A binding site rich in charged side chains poses an awkward chemical problem. Water already solvates those groups well, so a binder that covers them has to offer suitable partners in return while also fitting the nonpolar surface between them. The target here was an HTH luxR-type domain-containing protein from the Terrabacteria group, possibly a single domain of a larger protein, and the site was largely helical, with both acidic and basic residues.

Target sequence: MLLAALESNSAQARRPPPEPLSPQEQRVMRLLVAGRSNAEIAGELVVSPNTVKTHVKNIYRKLAVATRDELRTAVRELNLR

Starting antibody Fv: VH: QVQLQQSDAELVKPGASVKISCKASGYTFRRKSMHWVKQKPEQGLEWIGYIILRNGITKYNEKFKGKATLTADKSSSTAYMQLNSLTSEDSAVYFCKMSAGLYWGQGTTLTVSS VL: DIVMTQSQKFMSTSLGNRVSVTCKASQNVDDDFAWFQQKPGQSPKTLIYSADTRASGVPDRFTGSGSGTDFTLTINNVQSEDLAEYFCQQLNRSPRTFGGGTKLEIK

Co-folded model of the target and the binder:
């Protein structure tokens, strides 16, 4: 499981559970953590650069991070290797 | 909306330490990082580092290792930056900001003067 | 360190015009790039993140473009409240360096 989830209830004591990464998002995430550029990821997965950009934005949103360094930290914290 | 409230301006002597706070209010995402930025008068912005509020994991600009120490109190949603061994070069406005860059604190002016 | 260069330190324009602020990274930063606005006496405000994504509440007349090393912030239909300094930042790798800023003056 990629993330521990917390239930959300009307913004009281709970947070919404994290949305899980799709299989393609998991592949992109691993390549991001490995230090590949968006262009390298697009080439490796045989998708457009815009498709990679969309996946990166979704990964960042789902893991509540905004940068590659934060992603690497989150992946290590959550044992997502 | 998320709001970031920083502690008041500080006037301190060289060699002292100071601890600047940044309290987040409103809805916050669990894995968001709190970043700290230095702005000297008539100069640009320098990134100091971040702390992830949930777990306390930090990353520092090498230039600020040993100068800055970032901590957080999850229960109060407050991040702290301690600056040590202050010199006149540390005089600046210090900002906190949330990751994704939507929210900046109002700034804390630090003046190091003898 | 990745050097972020804003070659235009000052720019002047008139109300209603289009202006473009440029920023060049010394190395590829993909889309890990943001634009900030700082009005006189205020803290910075994020305009654009991920190179081209407008932050919530930012008017449509602000657009970001570019990827890799060359980035542009375009302000269409410049308004008096756009009097500010504009900074770029790369967020691809540590340290997360800023450009030197571009001050927009409105005649």

Every structure, and every gain, loss or tie described here, was a computational estimate rather than a measurement. Residues marked VH or VL belong to the binder and all others to the target, with numbering running sequentially along each chain rather than by an antibody convention. A script chose the mutations and applied them to the best design so far, called the working design. At first this was the starting Fv, which could not be placed reliably on the target.

## Design 1: VH 30 and VL 94

VH Arg30→Phe in CDR-H1 was paired with VL Ser94→Lys in CDR-L3. Neither original residue had an assignable partner. The binder was predicted to perform much like the working design, and the pair was not kept. VH Phe30 only grazed Arg15, and VL Lys94 only grazed Asp69, apparently too little contact to matter.

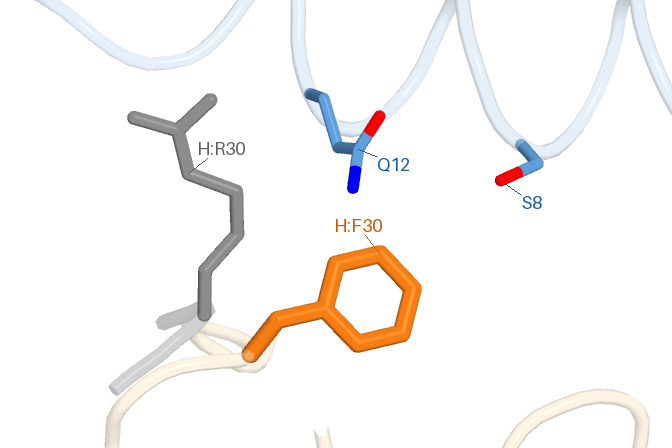
VH Arg30→Phe near target Ser8 and Gln12, with the old binder overlaid on the new pose; in close-ups the old side chain is gray, the new one orange and target residues blue. These views use one predicted model apiece and draw its polar contacts as dashes; a bond that most other predictions lack is treated as absent in the text.

## Design 2: VL 30

VL Asp30→Phe replaced a CDR-L1 carboxylate, whose contacts were still unknown, with an aromatic ring. In the predicted ranking it fell below the working design and was dropped. The binding orientation remained uncertain, so no particular contact could explain the loss.

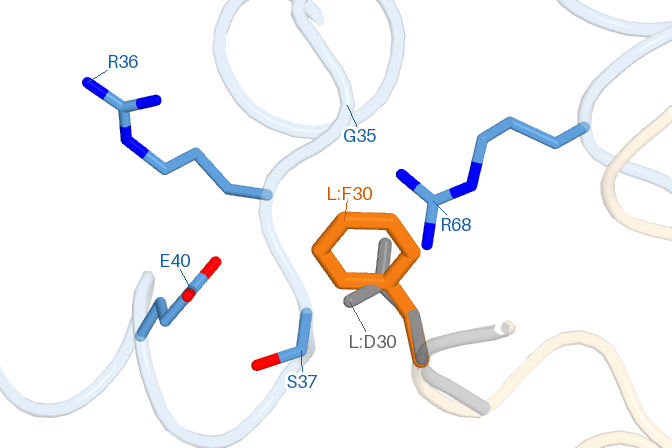
VL Asp30→Phe near target Arg36, Ser37, Glu40 and Arg68, with the old binder overlaid on the new pose.

## Design 3: VL 32

VL Asp32→Leu exchanged another unplaced CDR-L1 aspartate for a nonpolar side chain of similar shape. The modelled complex was likely looser, and the mutation was discarded. Again there was no dependable orientation to inspect, although the two losses together suggested that this loop's negative charge was useful.

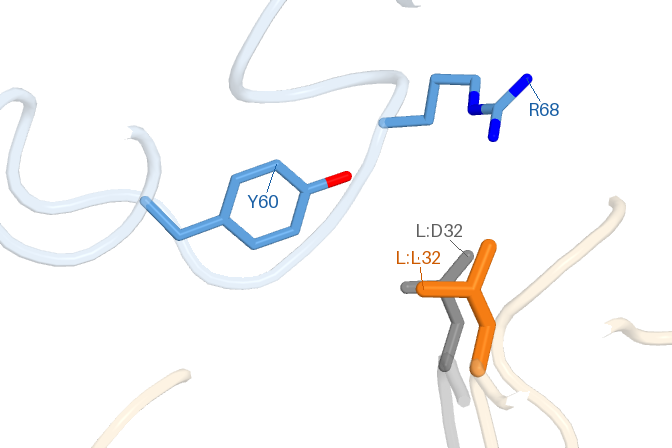
VL Asp32→Leu with target Tyr60 and Arg68.

## Design 4: VH 54

VH Arg54→Asn shortened and neutralized a CDR-H2 residue with no established partner. The prediction was neutral for binding, so the starting Fv remained the working design. VH Asn54 made only glancing contact with Glu77, suggesting a peripheral position.

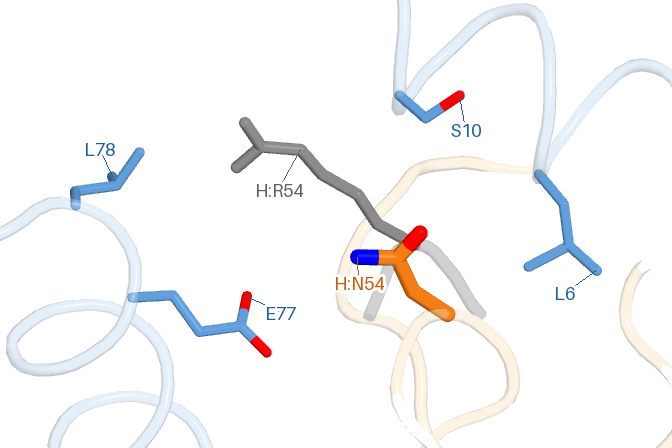
VH Arg54→Asn with target Leu6, Ser10, Glu77 and Leu78.

## Design 5: VL 96

VL Arg96→Tyr put a phenol ring in place of a flexible cation in CDR-L3, whose contacts could not be assigned. The computed binding call was a large gain, and this became the working design.

VL Tyr96 hydrogen-bonded to Asp69. Charge alone would not explain the gain, since arginine can also pair with aspartate. More plausibly, the rigid ring fitted the space and held its hydroxyl at a useful distance, helping the Fv settle into a defined orientation.

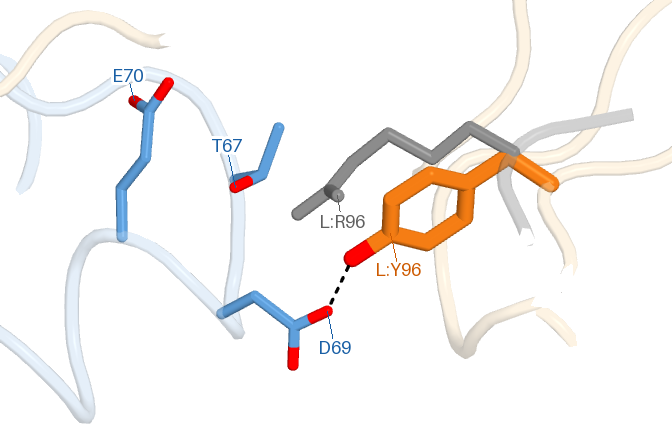
VL Arg96→Tyr with target Thr67, Asp69 and Glu70.

## Design 6: VH 55 and 100

VH Asn55→Ser in CDR-H2 came with VH Ala100→Arg in CDR-H3. The asparagine had hydrogen-bonded to Glu77, while the alanine had just brushed Ala66. Introducing both gave tighter predicted binding, and both were carried forward.

VH Ser55 preserved the bond to Glu77, and VH Arg100 lay against Arg61, Ala64 and Val65. Arginine's long hydrocarbon stem can cover surface that alanine cannot reach, which may have helped. Elsewhere, VL Tyr96 gained a hydrogen bond to Thr67, and VH Arg30 no longer sat close to the like-charged Arg15. This comparison alone could not divide the credit between the mutations.

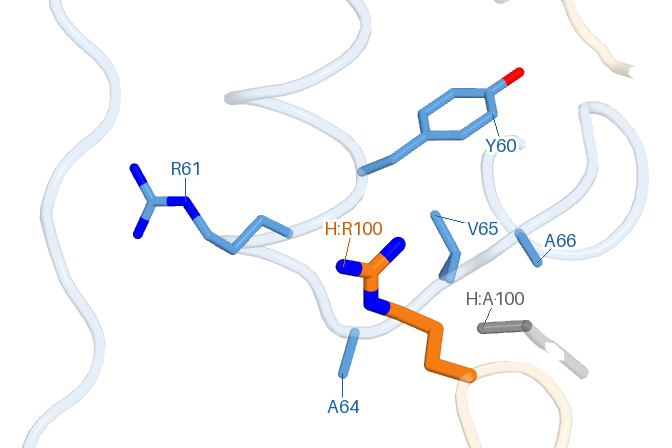
VH Ala100→Arg with target Arg61, Ala64, Val65 and Ala66, the old binder overlaid on the new pose.

## Design 7: VH 32

VH Lys32→His altered a CDR-H1 residue that had made no persistent contact with the target. The binder was predicted to outperform the working design and replaced it.

VH His32 touched Ala64 lightly, and VH Thr28 came to rest against Arg15, while VL Tyr96 lost its bond to Thr67. These small changes did not clearly explain the gain. A compact, mostly neutral ring may have suited the small nonpolar Ala64 better than an unpaired charge did.

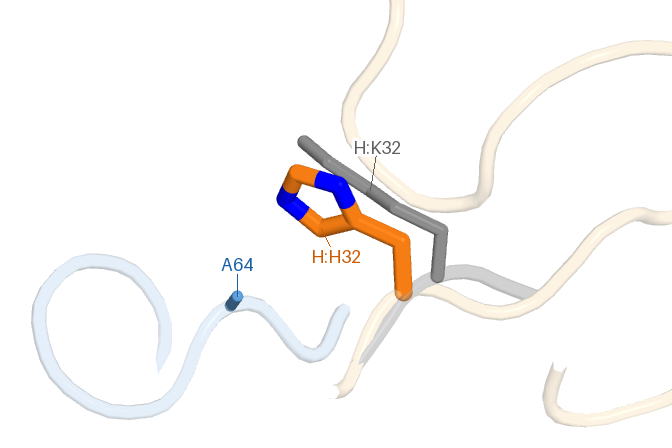
VH Lys32→His with target Ala64.

## Design 8: VH 33

VH Ser33→Tyr enlarged a CDR-H1 residue that sat against Glu70 and hydrogen-bonded to it. Its predicted standing was far below the working design, so serine stayed.

VH Tyr33 contacted Val65 and Glu70, but its hydrogen bond now went to the Glu70 backbone. VH Tyr50 lost its packing against Asp69, VH Ile52 lost Thr73, and VH Arg54 ended up near the like-charged Arg15. The ring probably crowded a spot where a small hydroxyl had served the carboxylate well.

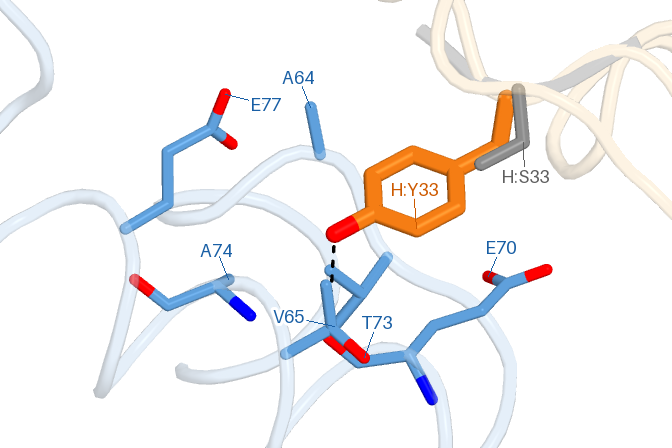
VH Ser33→Tyr with target Val65, Glu70, Thr73 and Ala74.

## Design 9: VH 55

VH Ser55→Asn restored the original residue where serine had been hydrogen-bonding to Glu77. The modelled complex was likely no different in strength, and serine was retained. Asparagine made the same bond, so either small donor seemed adequate. This reversion also pointed to VH Arg100 as the likelier source of the gain in design 6.

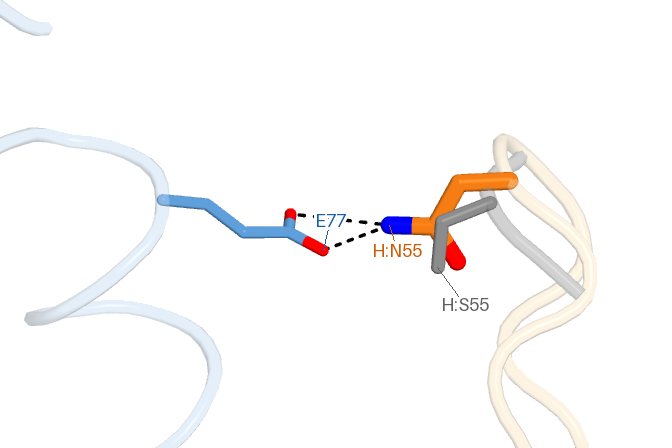
VH Ser55→Asn with target Glu77.

## Design 10: VL 96

VL Tyr96→His shortened the aromatic side chain that rested on Thr67 and hydrogen-bonded to Asp69. The prediction made this a loser for binding, and tyrosine stayed.

VL His96 still bonded to Asp69 and packed against it, but the Thr67 contact disappeared and the Fv shifted on the target. A hydrogen bond to Asp69 was apparently insufficient. Tyrosine's advantage over both histidine and arginine may have been its ability to cover Thr67 while reaching the acid.

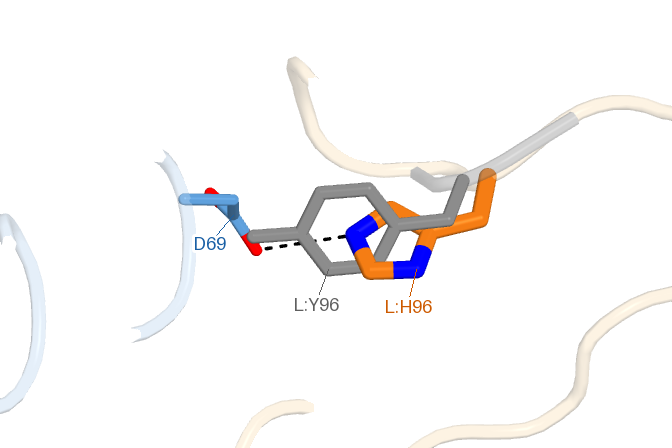
VL Tyr96→His with target Asp69, the old binder overlaid on the new pose.

## Design 11: VL 30

VL Asp30→Asn removed a charge with almost no change in shape. In the working design, this aspartate lay against Ser37 and Asn38, hydrogen-bonded to the Asn38 backbone and formed a salt bridge with Arg68. The computed call was a large loss, and the mutation was rejected.

VL Asn30 kept only the Ser37 contact. Because the two side chains are so alike in size, this was good evidence that the carboxylate itself mattered, consistent with the earlier loss for phenylalanine.

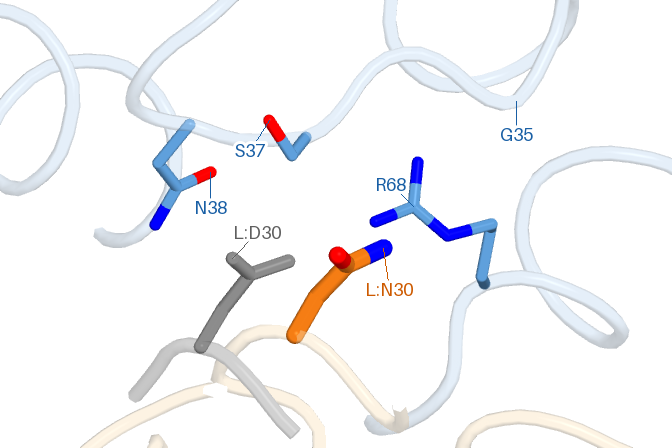
VL Asp30→Asn with target Ser37, Asn38 and Arg68.

## Design 12: VH 50

VH Tyr50→Trp enlarged a CDR-H2 ring that lay across Asp69 and Glu70. With it came looser predicted binding, so tyrosine was kept.

VH Trp50 maintained those contacts and also reached Thr73, yet in the other chain VL Asp31 lost its hydrogen bond to Asn38. The bulkier ring may have disturbed the fit of the whole Fv. Covering more surface locally did not guarantee a better interface.

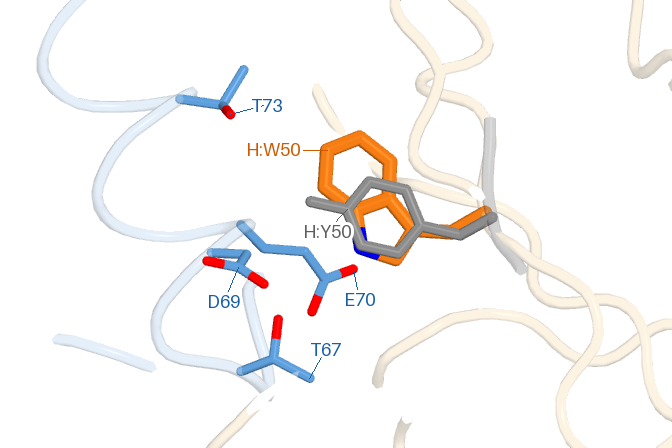
VH Tyr50→Trp with target Thr67, Asp69, Glu70 and Thr73.

## Design 13: VL 92

VL Asn92→Leu made a CDR-L3 position nonpolar where asparagine had only skimmed Arg68. The binder was predicted to underperform the working design by a wide margin and was set aside.

VL Leu92 pressed against Arg68, while the hydrogen bonds from VL Asp31 to Asn38 and from VH Ser55 to Glu77 vanished. Leucine may have intruded on the polar surroundings of Arg68, or asparagine may have supported the loop's shape. The contacts did not distinguish these explanations.

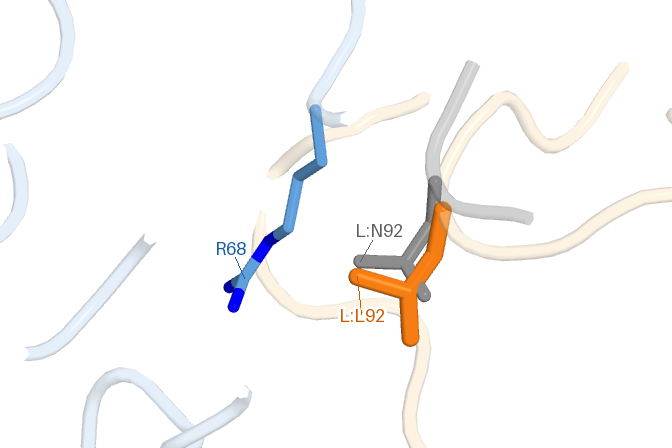
VL Asn92→Leu with target Arg68.

## Design 14: VH 31 and VL 30 to 32

VH Arg31→Val was combined with VL Asp30→Arg, Asp31→Glu and Asp32→Ile. VH Arg31 had formed a salt bridge with Glu77 and touched Ala74 and Leu78. VL Asp30 and VL Asp32 had paired with Arg68, and VL Asp31 with Lys53, while also bonding to Asn38. The set ranked far below the working design in predicted binding, and none of it was kept.

The Fv shifted, and VH Val31 had no lasting contact. VL Arg30 bonded to Asn38 and the Arg36 backbone, VL Glu31 still touched Asn38 and Lys53, and VL Ile32 met Tyr60. None retained a salt bridge. No single mutation could be blamed, but dismantling the acidic cluster was a likely contributor, in line with designs 2, 3 and 11.

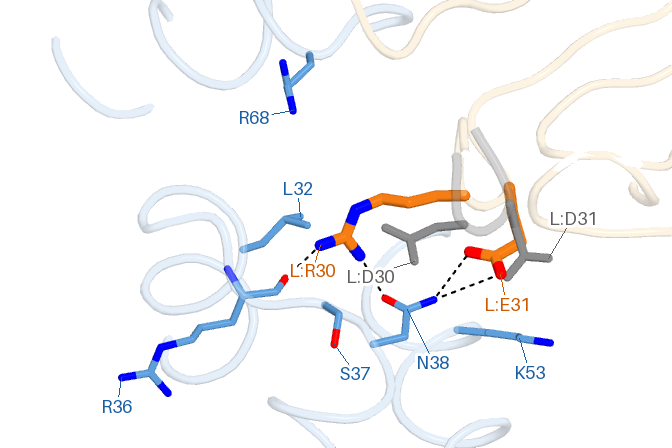
VL Asp30→Arg and VL Asp31→Glu with target Arg36, Asn38, Lys53 and Arg68.

## Design 15: VH 52, 57, 99 and VL 93

VH Ile52→Met, Ile57→Thr and Ser99→Gly arrived with VL Arg93→Lys. Both isoleucines had rested on Thr73, VH Ser99 had hydrogen-bonded to Glu70 and the Ala66 backbone, and VL Arg93 had no regular partner. The modelled complex was likely tighter, and all four mutations entered the working design.

VH Met52 spanned Glu70 and Thr73, while VH Thr57 kept the Thr73 contact and added a hydrogen bond to Glu77. VH Gly99 merely brushed Ala66, which VH Arg100 now covered, and VL Lys93 stayed unengaged. VH Arg31 found Ala64 and the Lys62 backbone. A better CDR-H2 fit plausibly outweighed the lost serine bonds, though the gain belonged to the set.

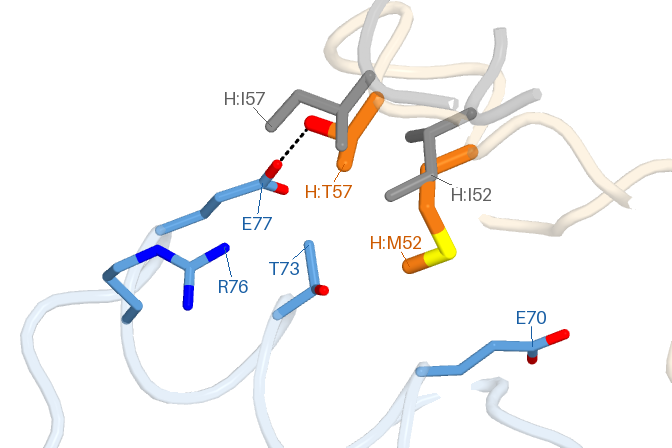
VH Ile57→Thr and VH Ile52→Met with target Glu70, Thr73, Arg76 and Glu77.

## Design 16: VH 52

VH Met52→Leu introduced a branch into the side chain lying over Glu70 and Thr73. This was a predicted loser for binding, and methionine remained.

VH Leu52 touched the same residues, but nearby VH Tyr50 lost its packing on Asp69 and its bond to the Glu70 backbone. Methionine's flexible, unbranched chain probably left its neighbors better placed, which would also be compatible with the gain when it replaced isoleucine.

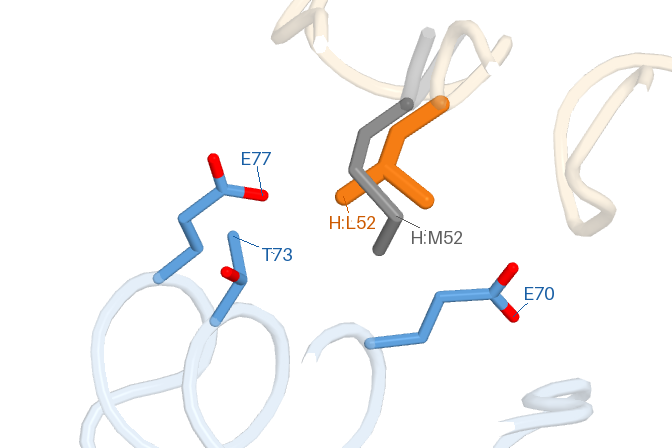
VH Met52→Leu with target Glu70, Thr73 and Glu77.

## Design 17: VH 99

VH Gly99→Val added bulk in CDR-H3 where glycine had been in faint contact with Ala66. The computed call was essentially no change, and glycine was kept. VH Val99 found no stable partner, VH Arg100 lost some contacts, and VH Lys59 lost a salt bridge with Asp69. The position seemed tolerant, although the contacts did not explain why these losses cost so little.

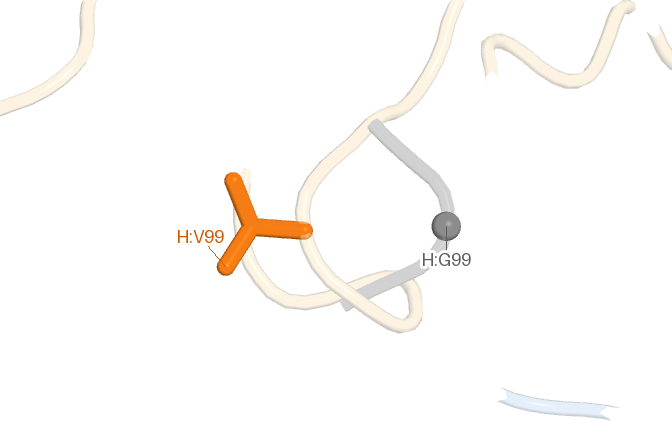
VH Gly99→Val, with the old binder overlaid on the new pose and no target residue close enough to draw.

## Design 18: VH 31 and 55

VH Arg31→Asp accompanied VH Ser55→Tyr. The arginine had touched Ala64 and bonded to the Lys62 backbone, and the serine had bonded to Glu77. With both introduced, predicted binding held steady, and the working design was unchanged.

The Fv shifted, leaving VH Asp31 only lightly against Ala64. VH Tyr55 spread over Ala74, Glu77 and Leu78 and bonded to the Leu63 backbone, while VH Arg54 took over the Lys62 and Ala64 contacts. Gains and losses may have cancelled, so neither mutation could be called neutral on its own.

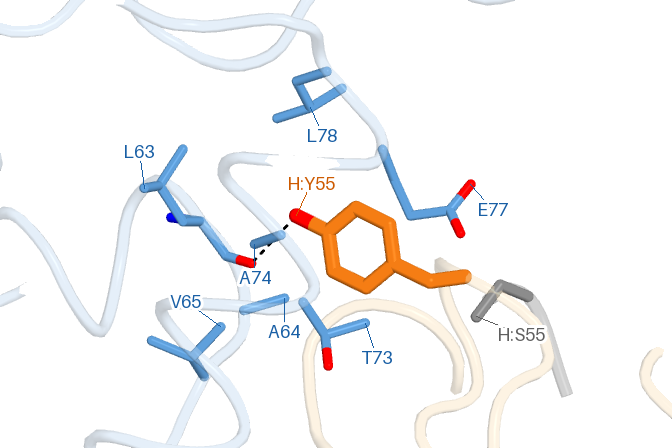
VH Ser55→Tyr with target Leu63, Ala74, Glu77 and Leu78, the old binder overlaid on the new pose.

## The final design

Design 15 was the best overall, with a confidently modelled interface and far better predicted binding than the start. It carried VH Lys32→His, Ile52→Met, Asn55→Ser, Ile57→Thr, Ser99→Gly and Ala100→Arg, together with VL Arg93→Lys and Arg96→Tyr.

Final sequence: VH: QVQLQQSDAELVKPGASVKISCKASGYTFRRHSMHWVKQKPEQGLEWIGYIMLRSGTTKYNEKFKGKATLTADKSSSTAYMQLNSLTSEDSAVYFCKMGRGLYWGQGTTLTVSS VL: DIVMTQSQKFMSTSLGNRVSVTCKASQNVDDDFAWFQQKPGQSPKTLIYSADTRASGVPDRFTGSGSGTDFTLTINNVQSEDLAEYFCQQLNKSPYTFGGGTKLEIK

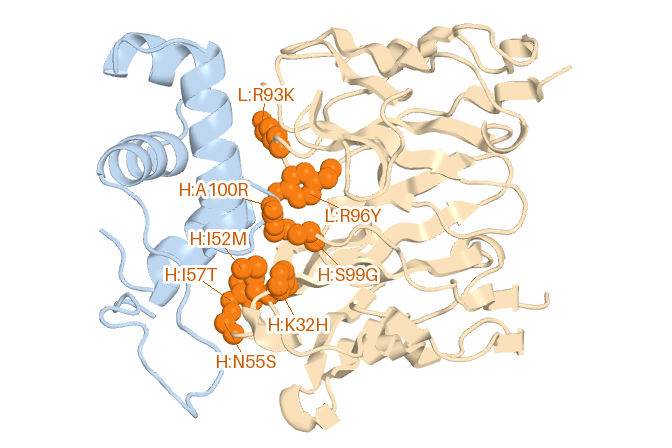
The whole final complex, with the target pale blue, the binder pale orange and side chains that differ from the start shown as orange spheres.

## What this target wants from a binder

On the basic side of the site, the predictions favored carboxylates: VL Asp30 and VL Asp32 against Arg68, and VL Asp31 with the untested VL Asp52 against Lys53. Near the middle they favored tyrosine at VL 96, the largest single predicted gain, covering Thr67 and hydrogen-bonding to it and Asp69.

Along the acidic helix, the preferred arrangement mixed small hydrogen-bond donors with closely fitted packing. VH Ser33 and VH His35 met Glu70, while VH Thr57 and serine or asparagine at VH 55 met Glu77. VH Tyr50 and the flexible VH Met52 covered the stretch from Asp69 to Thr73. Over the loop from Ala64 to Ala66, the models favored the long VH Arg100, with the compact VH His32 beside Ala64.

The predictions argued against removing CDR-L1's negative charges, placing leucine at VL 92 or VH 52, shortening VL Tyr96 to histidine, and adding bulk at VH 33 or VH 50. Several of these mutations made new local contacts while disturbing others, so the favored side chains were generally those that met their partners and left the rest of the interface in place.